# A nanobody against a RelE/ParE family toxin

The surface this nanobody covers is a largely hydrophobic patch where a helical stretch meets β-strands, with polar and charged side chains around it. It belongs to a RelE/ParE family toxin from a type II toxin-antitoxin system of Legionellales. All structures and effects on binding described here come from computation, not experiment.

Target sequence: MKIIKTKHFDKWAIKNRVSDESLNIAAKEIAIEIYEANYGGGVIKKRVANKGRGKSGSTRSIVAFKKGKHCFFVFGFEKNAKSDISSNEEKAFKIVAKSLLAYSDVEIDKLIEEGALVGVENE

Starting nanobody: EVQLVESGGGLVQPGRSLTLSCAASGSIASLDNAGWYRQAPGKQRELVAAIILGMIFYADSVKGRFTISRDNAKNSIYLQMNSLRPEDTALYYCARIGFGSDEDAYWGQGTQVTVSS

The two are predicted to dock like this:
């Protein structure tokens, strides 16, 4: 299972000090069905630690995930700024998730090489 | 205060092309996250094409025939519709999708596309 960021999420994660280590932990938890919400269509809300090295803050990530596929971090927000996504956002994320989860491994590797997606280092 | 204005609809024969335009008026809203939706008589509104978080998406029924684009300088999005079919007949809406602190969503009044012999 690869762990992948969209370009949008990568910029957000840098600004919000969400490390690749935190994303690896979150993805492993998602794989064993530990998350805050499942909207269907492979769209999951997951708490992710920020600051990278210490006590976690409280961020949420929208993740495209399906068992047997890869884990894509799509959108992030802070709990205090937003309690949940709207119905319109949920529909948009389902569109995004359907597309991302349909990529083959070869297509994903090509998109990472081109910089359209950003891989998370597995540590 | 933000208005989305669609234009470019009309009556066309099958196999022909149309270009729809959507312009945002007002000072604040961007179309960074926006799309085209359509509603045929007696059917639910469906997504046709969208630009979401810098990525482009299409409904399966229009892939290879329709192209969405954006002109940031004009704060506008477009839908190029090629190889039109009778099942593409619908009222087409532009919509803005809000994310995070920019959560406002807006819809236009729609522009009619009719594909008939």
């Amino acid at each position: 299972m690869k762990i992948i960021k969209t370009k949008h999420f990568d910029k957000w994660a840098i600004k919000n000090r969400v490390s690749d280590e935190s994303l690896n932990i979150a993805a492993k938890e998602i794989a064993i069905e530990i998350y805050e919400a499942n909207y269907g269509g492979g769209v999951i809300k997951k708490r992710v630690a920020n600051k990278g090295r210490g006590k976690s803050g409280s961020t949420r990530s929208i993740v495209a995930f399906k068992k047997g596929k890869h884990c894509f971090f799509v959108f992030g927000f802070e709990k205090n700024a937003k309690s949940d996504i709207s119905s319109n956002e949920e529909k948009a994320f389902k569109i995004v998730a359907k597309s991302l989860l349909a990529y083959s491994d070869v297509e994903i590797d090509k998109l990472i090489e081109e910089g359209a997606l950003v891989g998370v280092e597995n540590e | 205060e933000v208005q989305l204005v669609e234009s470019g609809g009309g009556l066309v024969q099958p196999g022909r092309s149309l270009t729809l335009s959507c312009a945002a008026s007002g000072s604040i809203a961007s179309l960074d996250n926006a799309g085209w939706y359509r509603q045929a008589p007696g059917k639910q509104r469906e997504l046709v094409a969208a630009i979401i978080l810098g990525m482009i998406f299409y409904a399966d029924s229009v892939k290879g025939r329709f192209t969405i684009s954006r002109d940031n300088a004009k704060n506008s999005i477009y839908l190029q519709m090629n190889s039109l079919r009778p099942e593409d007949t619908a009222l087409y809406y532009c919509a803005r999708i809000g994310f995070g602190s920019d959560e406002d969503a807006y819809w236009g009044q729609g522009t009619q596309v009719t594909v008939s012999s």

Numbering runs sequentially along each chain, not by an antibody scheme. At the start, the binder's CDR2 residues Ile52, Met55 and Phe57 and framework Leu47 gather around the target's helical Ile95 and Val96. Binder Leu53 in CDR2 and Phe99 in CDR3 both meet target Phe75 on a strand. Each mutant is made from, and compared with, the current lead, meaning the best design so far.

## The loops around target Phe75

The first mutant pairs Leu53→Met with Glu103→Asp and is predicted to be deleterious. Met53 keeps leucine's contacts with target His8 and Phe75 and adds Phe93. In CDR3, Asp103 is a methylene shorter than glutamate and loses the salt bridge to target Lys82. That loss is a plausible cause, though the swaps cannot be separated. The starting design remains the lead.

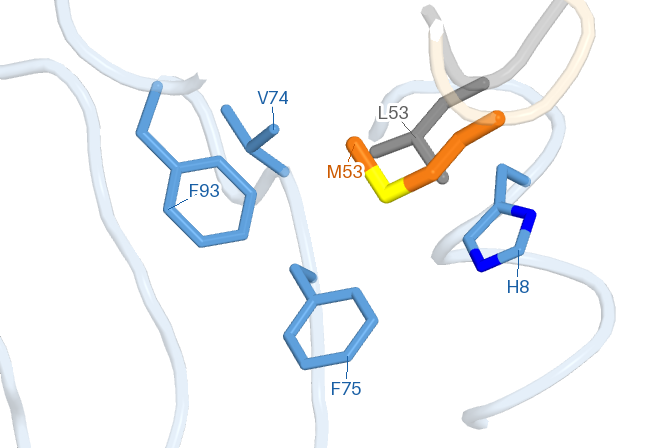
Leu53→Met, with the old side chain in gray, the new one in orange, and target His8, Val74, Phe75 and Phe93 in blue. The close-ups each come from a single predicted structure, whose polar contacts are dashed; the discussion ignores those that don't recur across predictions.

Phe99→Ile, in CDR3, is predicted to be strongly beneficial. Isoleucine retains the ring's contacts with target Phe75, Glu89 and Phe93 and adds Ala92. Binder Glu103 also gains a backbone hydrogen bond to target Asn88 and rests against Glu89, suggesting that the smaller, branched side chain lets the loop settle more closely on the helix. This mutant becomes the current lead.

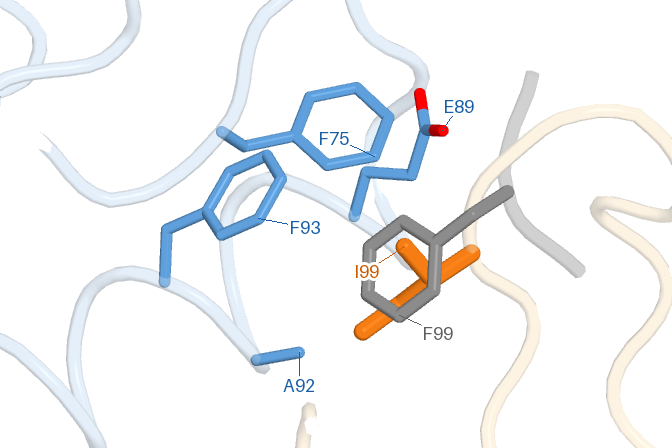
Phe99→Ile among target Phe75, Glu89, Ala92 and Phe93.

Next door, Gly100→Lys is predicted to be strongly deleterious. The backbone hydrogen bond to target Glu89 survives, but binder Ile99 loses target Glu89 and Ala92, and binder Glu103 loses its salt bridge. A lysine near a glutamate looks attractive, yet accommodating the side chain seems to disturb the loop.

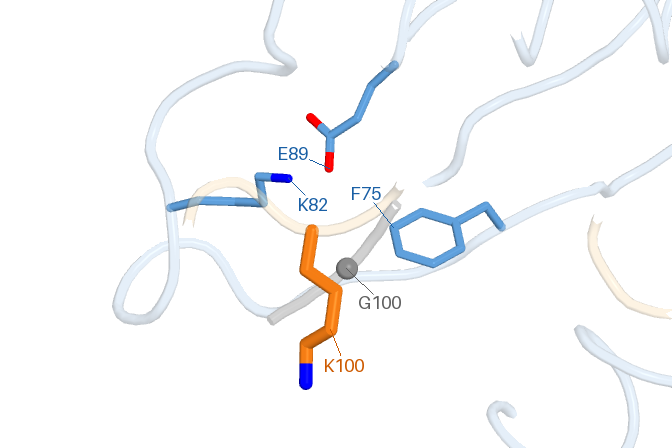
Gly100→Lys with target Phe75, Lys82 and Glu89.

Combining Met55→Arg with Gly100→Phe is predicted to be strongly deleterious. In the lead, Met55 lies against target Thr6 and Val96, while Gly100 bonds to Glu89. The mutant cannot be placed reliably on the target. Charge in a hydrophobic site, bulk in CDR3, or both could be responsible.

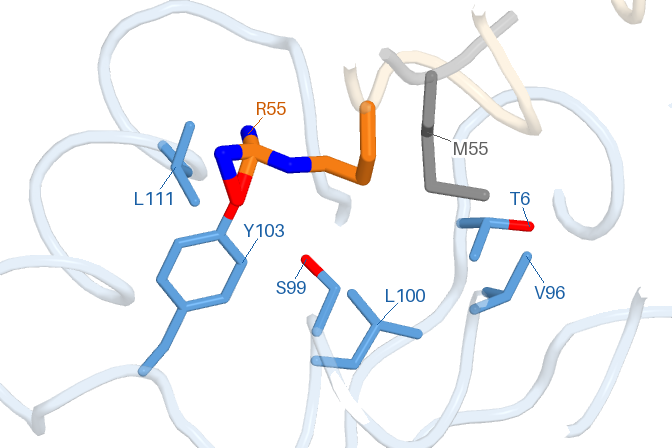
Met55→Arg with target Thr6, Val96, Ser99, Leu100, Tyr103 and Leu111.

## CDR2 on the helix and strands

For Ile52→Tyr, the predicted effect is deleterious. Isoleucine covers target Ala92, Ile95 and Val96, whereas tyrosine misses Ile95. Binder Leu53 gains target Val74 and Phe93, but binder Met55 and Ile99 both give up contacts on the helix. The ring appears to shift the packing of both loops.

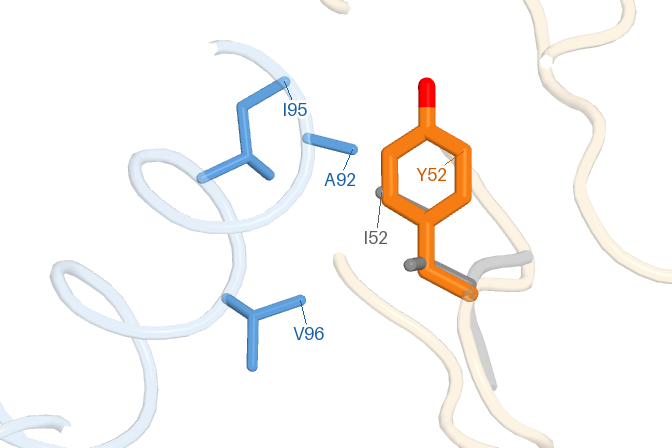
Ile52→Tyr beside target Ala92, Ile95 and Val96.

At the same position, Ile52→Val is predicted to be deleterious too. With one carbon fewer, valine reaches target Val96 but neither Ala92 nor Ile95. Binder Ile97 picks up Ala92, apparently without making up the difference. Isoleucine seems well sized for this part of the helix and stays in the lead.

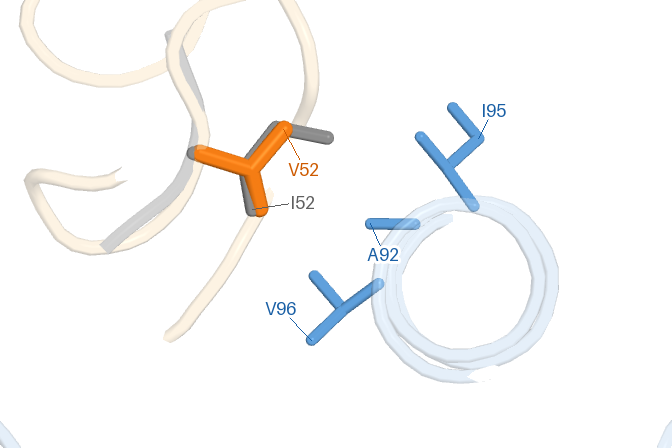
Ile52→Val beside target Ala92, Ile95 and Val96.

The mutant carrying Leu53→Thr and Gly100→Met is predicted to be strongly deleterious. No dependable complex emerges, so the fate of the old contacts with target His8, Phe75 and Glu89 is unknown. Threonine offers less nonpolar surface than leucine, and methionine may crowd CDR3.

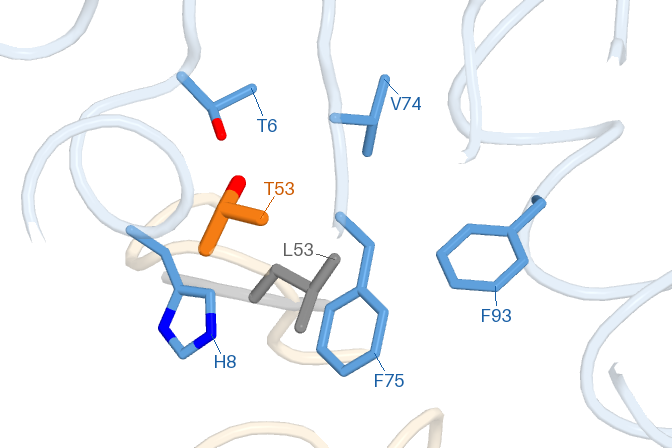
Leu53→Thr with target Thr6, His8, Val74, Phe75 and Phe93.

## The CDR3 glycines and their CDR2 neighbours

On its own, Gly100→Asn is predicted to be deleterious. The backbone still bonds to target Glu89, but binder Glu103 loses both its salt bridge to Lys82 and its backbone hydrogen bond to Asn88. Glu103 also moves away from the like charge of Glu89, seemingly too small a relief to compensate. Even a modest side chain at position 100 appears to reshape the loop.

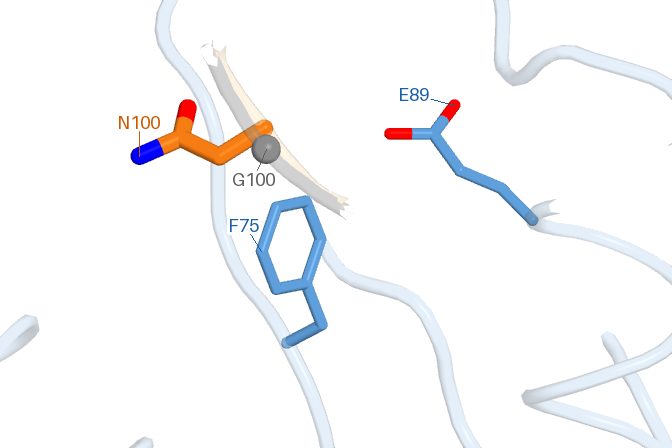
Gly100→Asn near target Phe75 and Glu89.

Together, Ile52→Val and Gly98→Glu are predicted to be strongly deleterious, and the binding geometry becomes uncertain. The valine swap alone sheds helix contacts at a smaller cost, which points to added harm from glutamate. Gly98 only grazes target Asn88 and Glu89, so an acidic side chain there might repel Glu89 or strain the loop.

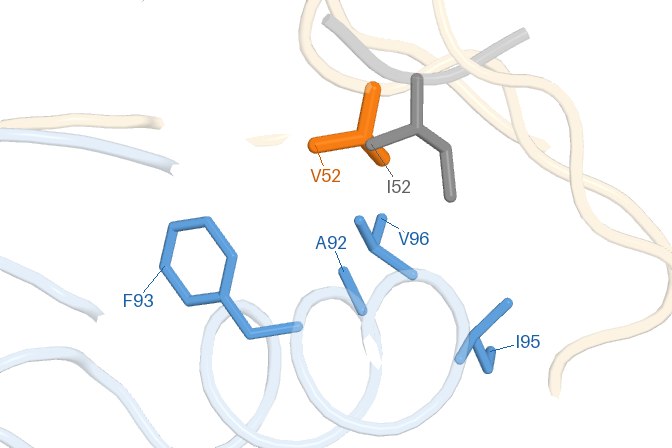
Ile52→Val with target Ala92, Phe93, Ile95 and Val96.

Leu53→His with Gly98→Phe is predicted to be strongly deleterious. There is no trustworthy arrangement from which to read new contacts. Histidine brings polarity to the spot where leucine meets target His8 and Phe75, while phenylalanine may need more room than glycine has beside target Asn88 and Glu89.

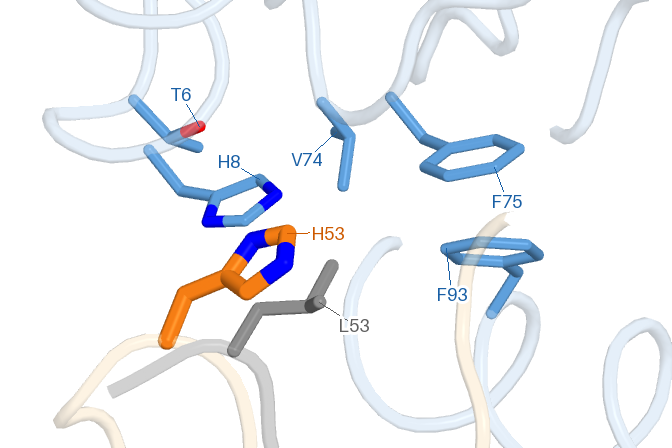
Leu53→His with target Thr6, His8, Val74, Phe75 and Phe93.

## The helix's polar residues and the aromatic patch

Further along CDR3, Ala105→Thr is predicted to be neutral. Either side chain merely brushes target Asn88. Binder Leu53 gains target Phe93 while binder Glu103 loses its backbone bond to Asn88, changes that may roughly cancel. The current lead keeps alanine.

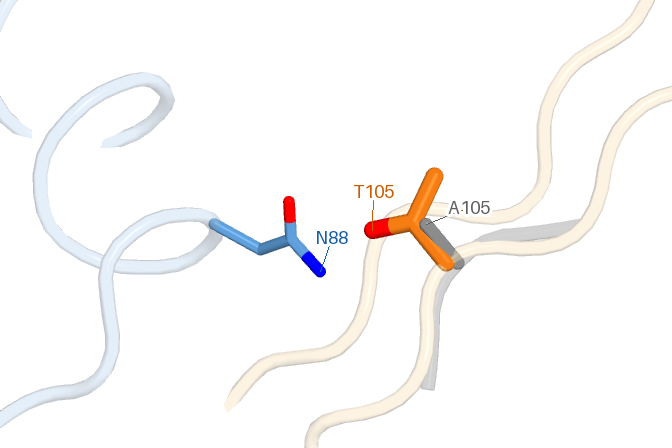
Ala105→Thr next to target Asn88.

Back in CDR2, Leu53→Asn is predicted to be strongly deleterious. Leucine sits against target His8 and Phe75, but with asparagine the nanobody finds no convincing placement. The side chains have similar shapes and nothing else is swapped, so the likely lesson is that this aromatic patch favors a nonpolar partner over an amide.

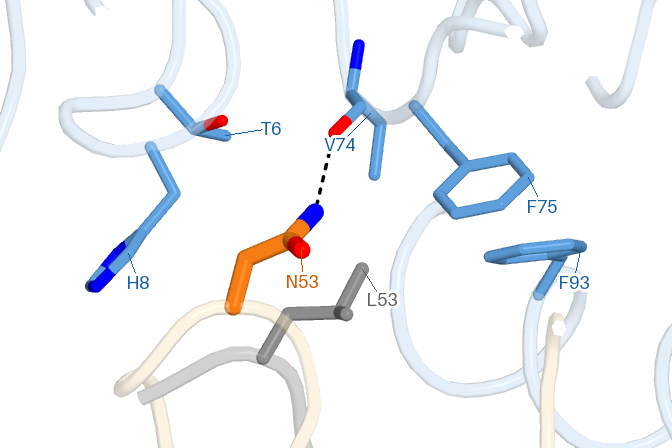
Leu53→Asn with target Thr6, His8, Val74, Phe75 and Phe93.

The pairing of Phe57→His with Ala105→Ile is predicted to be beneficial. His57 preserves the ring contacts with target Ile95, Val96 and Ser99 and adds a hydrogen bond to Ser99, which a phenyl ring cannot offer. Ile105, like alanine, only skims target Asn88. Binder Leu53 gains target Phe93, Met55 trades target Val96 for Leu100 and Leu117, and Ile99 loses target Glu89. The hydrogen bond is an appealing explanation, but neither swap is tested alone. Both pass into the current lead.

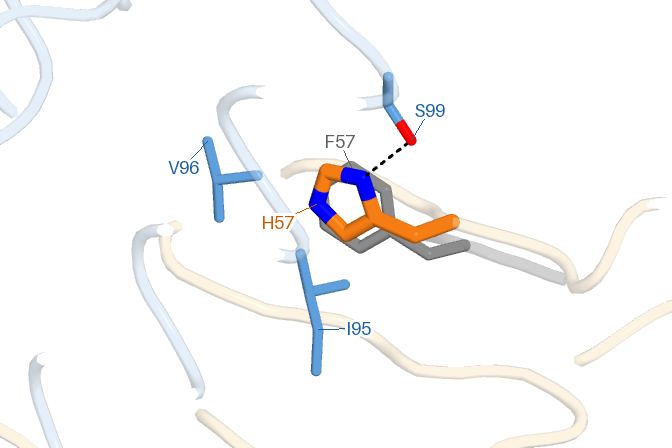
Phe57→His beside target Ile95, Val96 and Ser99.

## Across the CDR2 and CDR3 footprint

In this background, Gly100→Tyr is predicted to be strongly deleterious. Locally it looks good: tyrosine keeps the backbone bond to target Glu89, hydrogen-bonds to His8 and leans on Phe75. However, binder Glu103 parts from target Lys82 and Ser86, and binder Met55 from target Leu117. The new contacts seem to be worth less than those they displace.

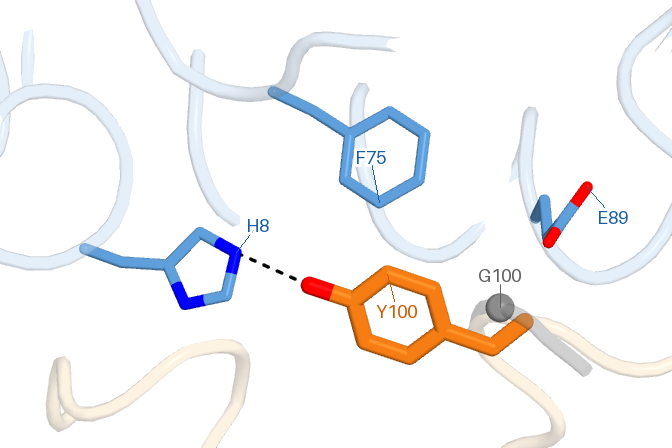
Gly100→Tyr with target His8, Phe75 and Glu89.

A mutant with both Ile52→Tyr and Met55→Tyr is predicted to be strongly deleterious. Tyr52 holds target Ala92 and Ile95 but loses Val96. Tyr55 keeps target Thr6 and Leu117, loses Leu100, and hydrogen-bonds to the backbone of Lys7 and Ala116. In CDR3, Ile97 gains target Asn88, but Ile99 leaves Ala92 and Glu103 leaves Lys82 and Ser86. Extra bulk in CDR2 may be unseating the other loop.

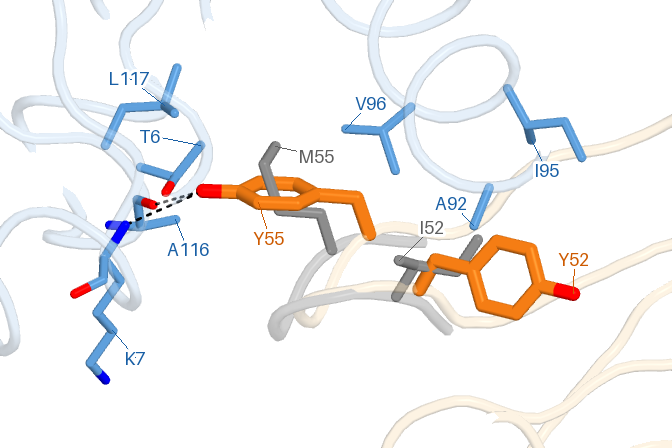
Met55→Tyr and Ile52→Tyr with target Thr6, Lys7, Ala92, Ile95, Val96, Ala116 and Leu117.

For Ile52→Trp with Glu103→His, the prediction is strongly deleterious, and the complex is too uncertain to interpret. Tryptophan may overfill isoleucine's place on target Ala92, Ile95 and Val96. Histidine lacks the negative charge that pairs with target Lys82. Either swap could account for the result.

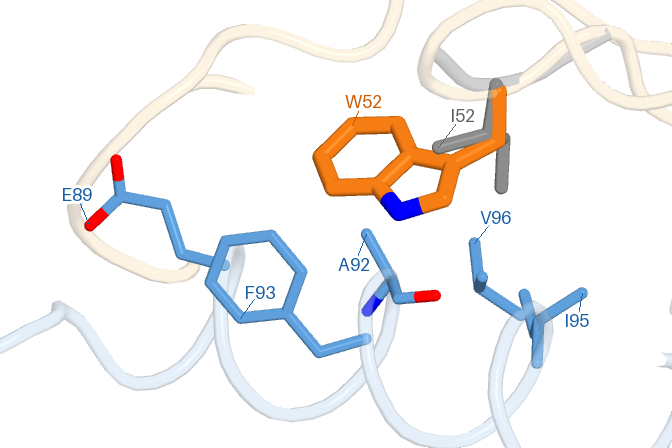
Ile52→Trp, with the mutant laid onto the earlier design's pose, beside target Glu89, Ala92, Phe93, Ile95 and Val96.

Leu53→Val plus Gly100→Arg is predicted to be strongly deleterious. The shorter Val53 keeps target His8 and finds Val96 but gives up Val74, Phe75 and Phe93. Arg100 retains the backbone bond to target Glu89, yet binder Glu103 loses its salt bridge, Ile99 loses target Ala92, and Met55 loses target Leu100. Both swaps plausibly contribute.

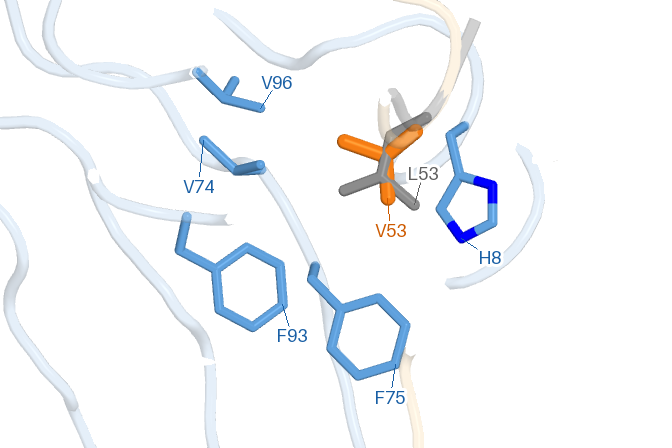
Leu53→Val with target His8, Val74, Phe75, Phe93 and Val96.

Met55→Ile plus Ile105→Val is predicted to be beneficial. Ile55 keeps target Thr6 and Leu100 and exchanges Leu117 for Val96. Val105 settles against target Asn88, which isoleucine only grazed. Binder His57 shifts its packing from target Val96 and Ser99 to Lys98 while keeping its hydrogen bond. Compact branched side chains may fit these sites more snugly, although the credit cannot be divided. Both swaps are kept.

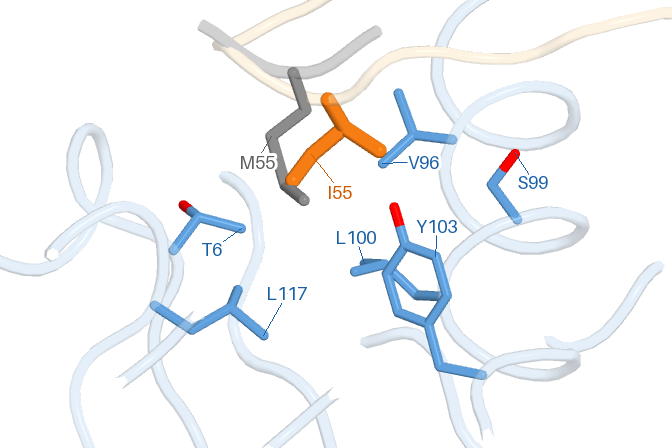
Met55→Ile with target Thr6, Val96, Ser99, Leu100, Tyr103 and Leu117.

## The interface as a whole

This last mutant is the best of the series and is predicted to be far better than the start. It differs from the starting nanobody by Met55→Ile, Phe57→His, Phe99→Ile and Ala105→Val.

Final nanobody: EVQLVESGGGLVQPGRSLTLSCAASGSIASLDNAGWYRQAPGKQRELVAAIILGIIHYADSVKGRFTISRDNAKNSIYLQMNSLRPEDTALYYCARIGIGSDEDVYWGQGTQVTVSS

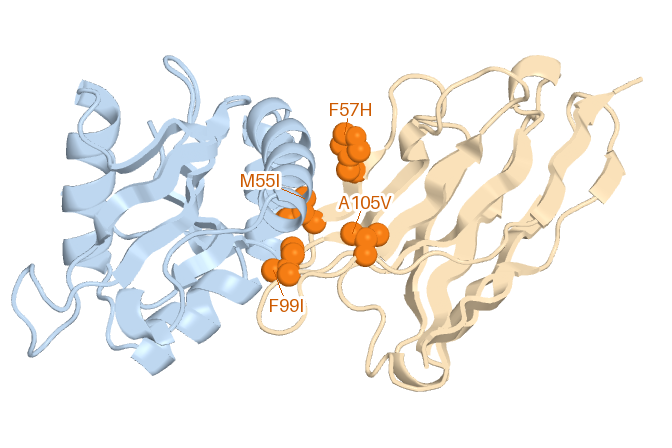
The final complex, with the target in pale blue, the binder in pale orange, and side chains that differ from the start as orange spheres.

Against this target, the predictions favor a core of medium-sized aliphatic side chains. Binder Ile52 covers target Ala92, Ile95 and Val96, supported by framework Leu47. Binder Leu53 and Ile99 share target Phe75 and Phe93, and isoleucine at position 99 is the one improvement traceable to a single swap. Binder Ile55 spans from target Thr6 to Val96 and Leu100.

Around that core, the favored design has a ring at position 57 that can hydrogen-bond to target Ser99, and a glutamate at 103 long enough to reach target Lys82. Position 105 appears more tolerant, with valine resting on target Asn88. The choices at 55, 57, 103 and 105 rest mainly on paired swaps and are less certain.

The predictions argue against enlarging or trimming Ile52 and against making Leu53 polar. They favor glycine at 100, where every replacement tried fares worse, and more tentatively at 98. A new local contact tends to be a poor trade when it costs CDR3 its modelled hold on the helix and on target Lys82.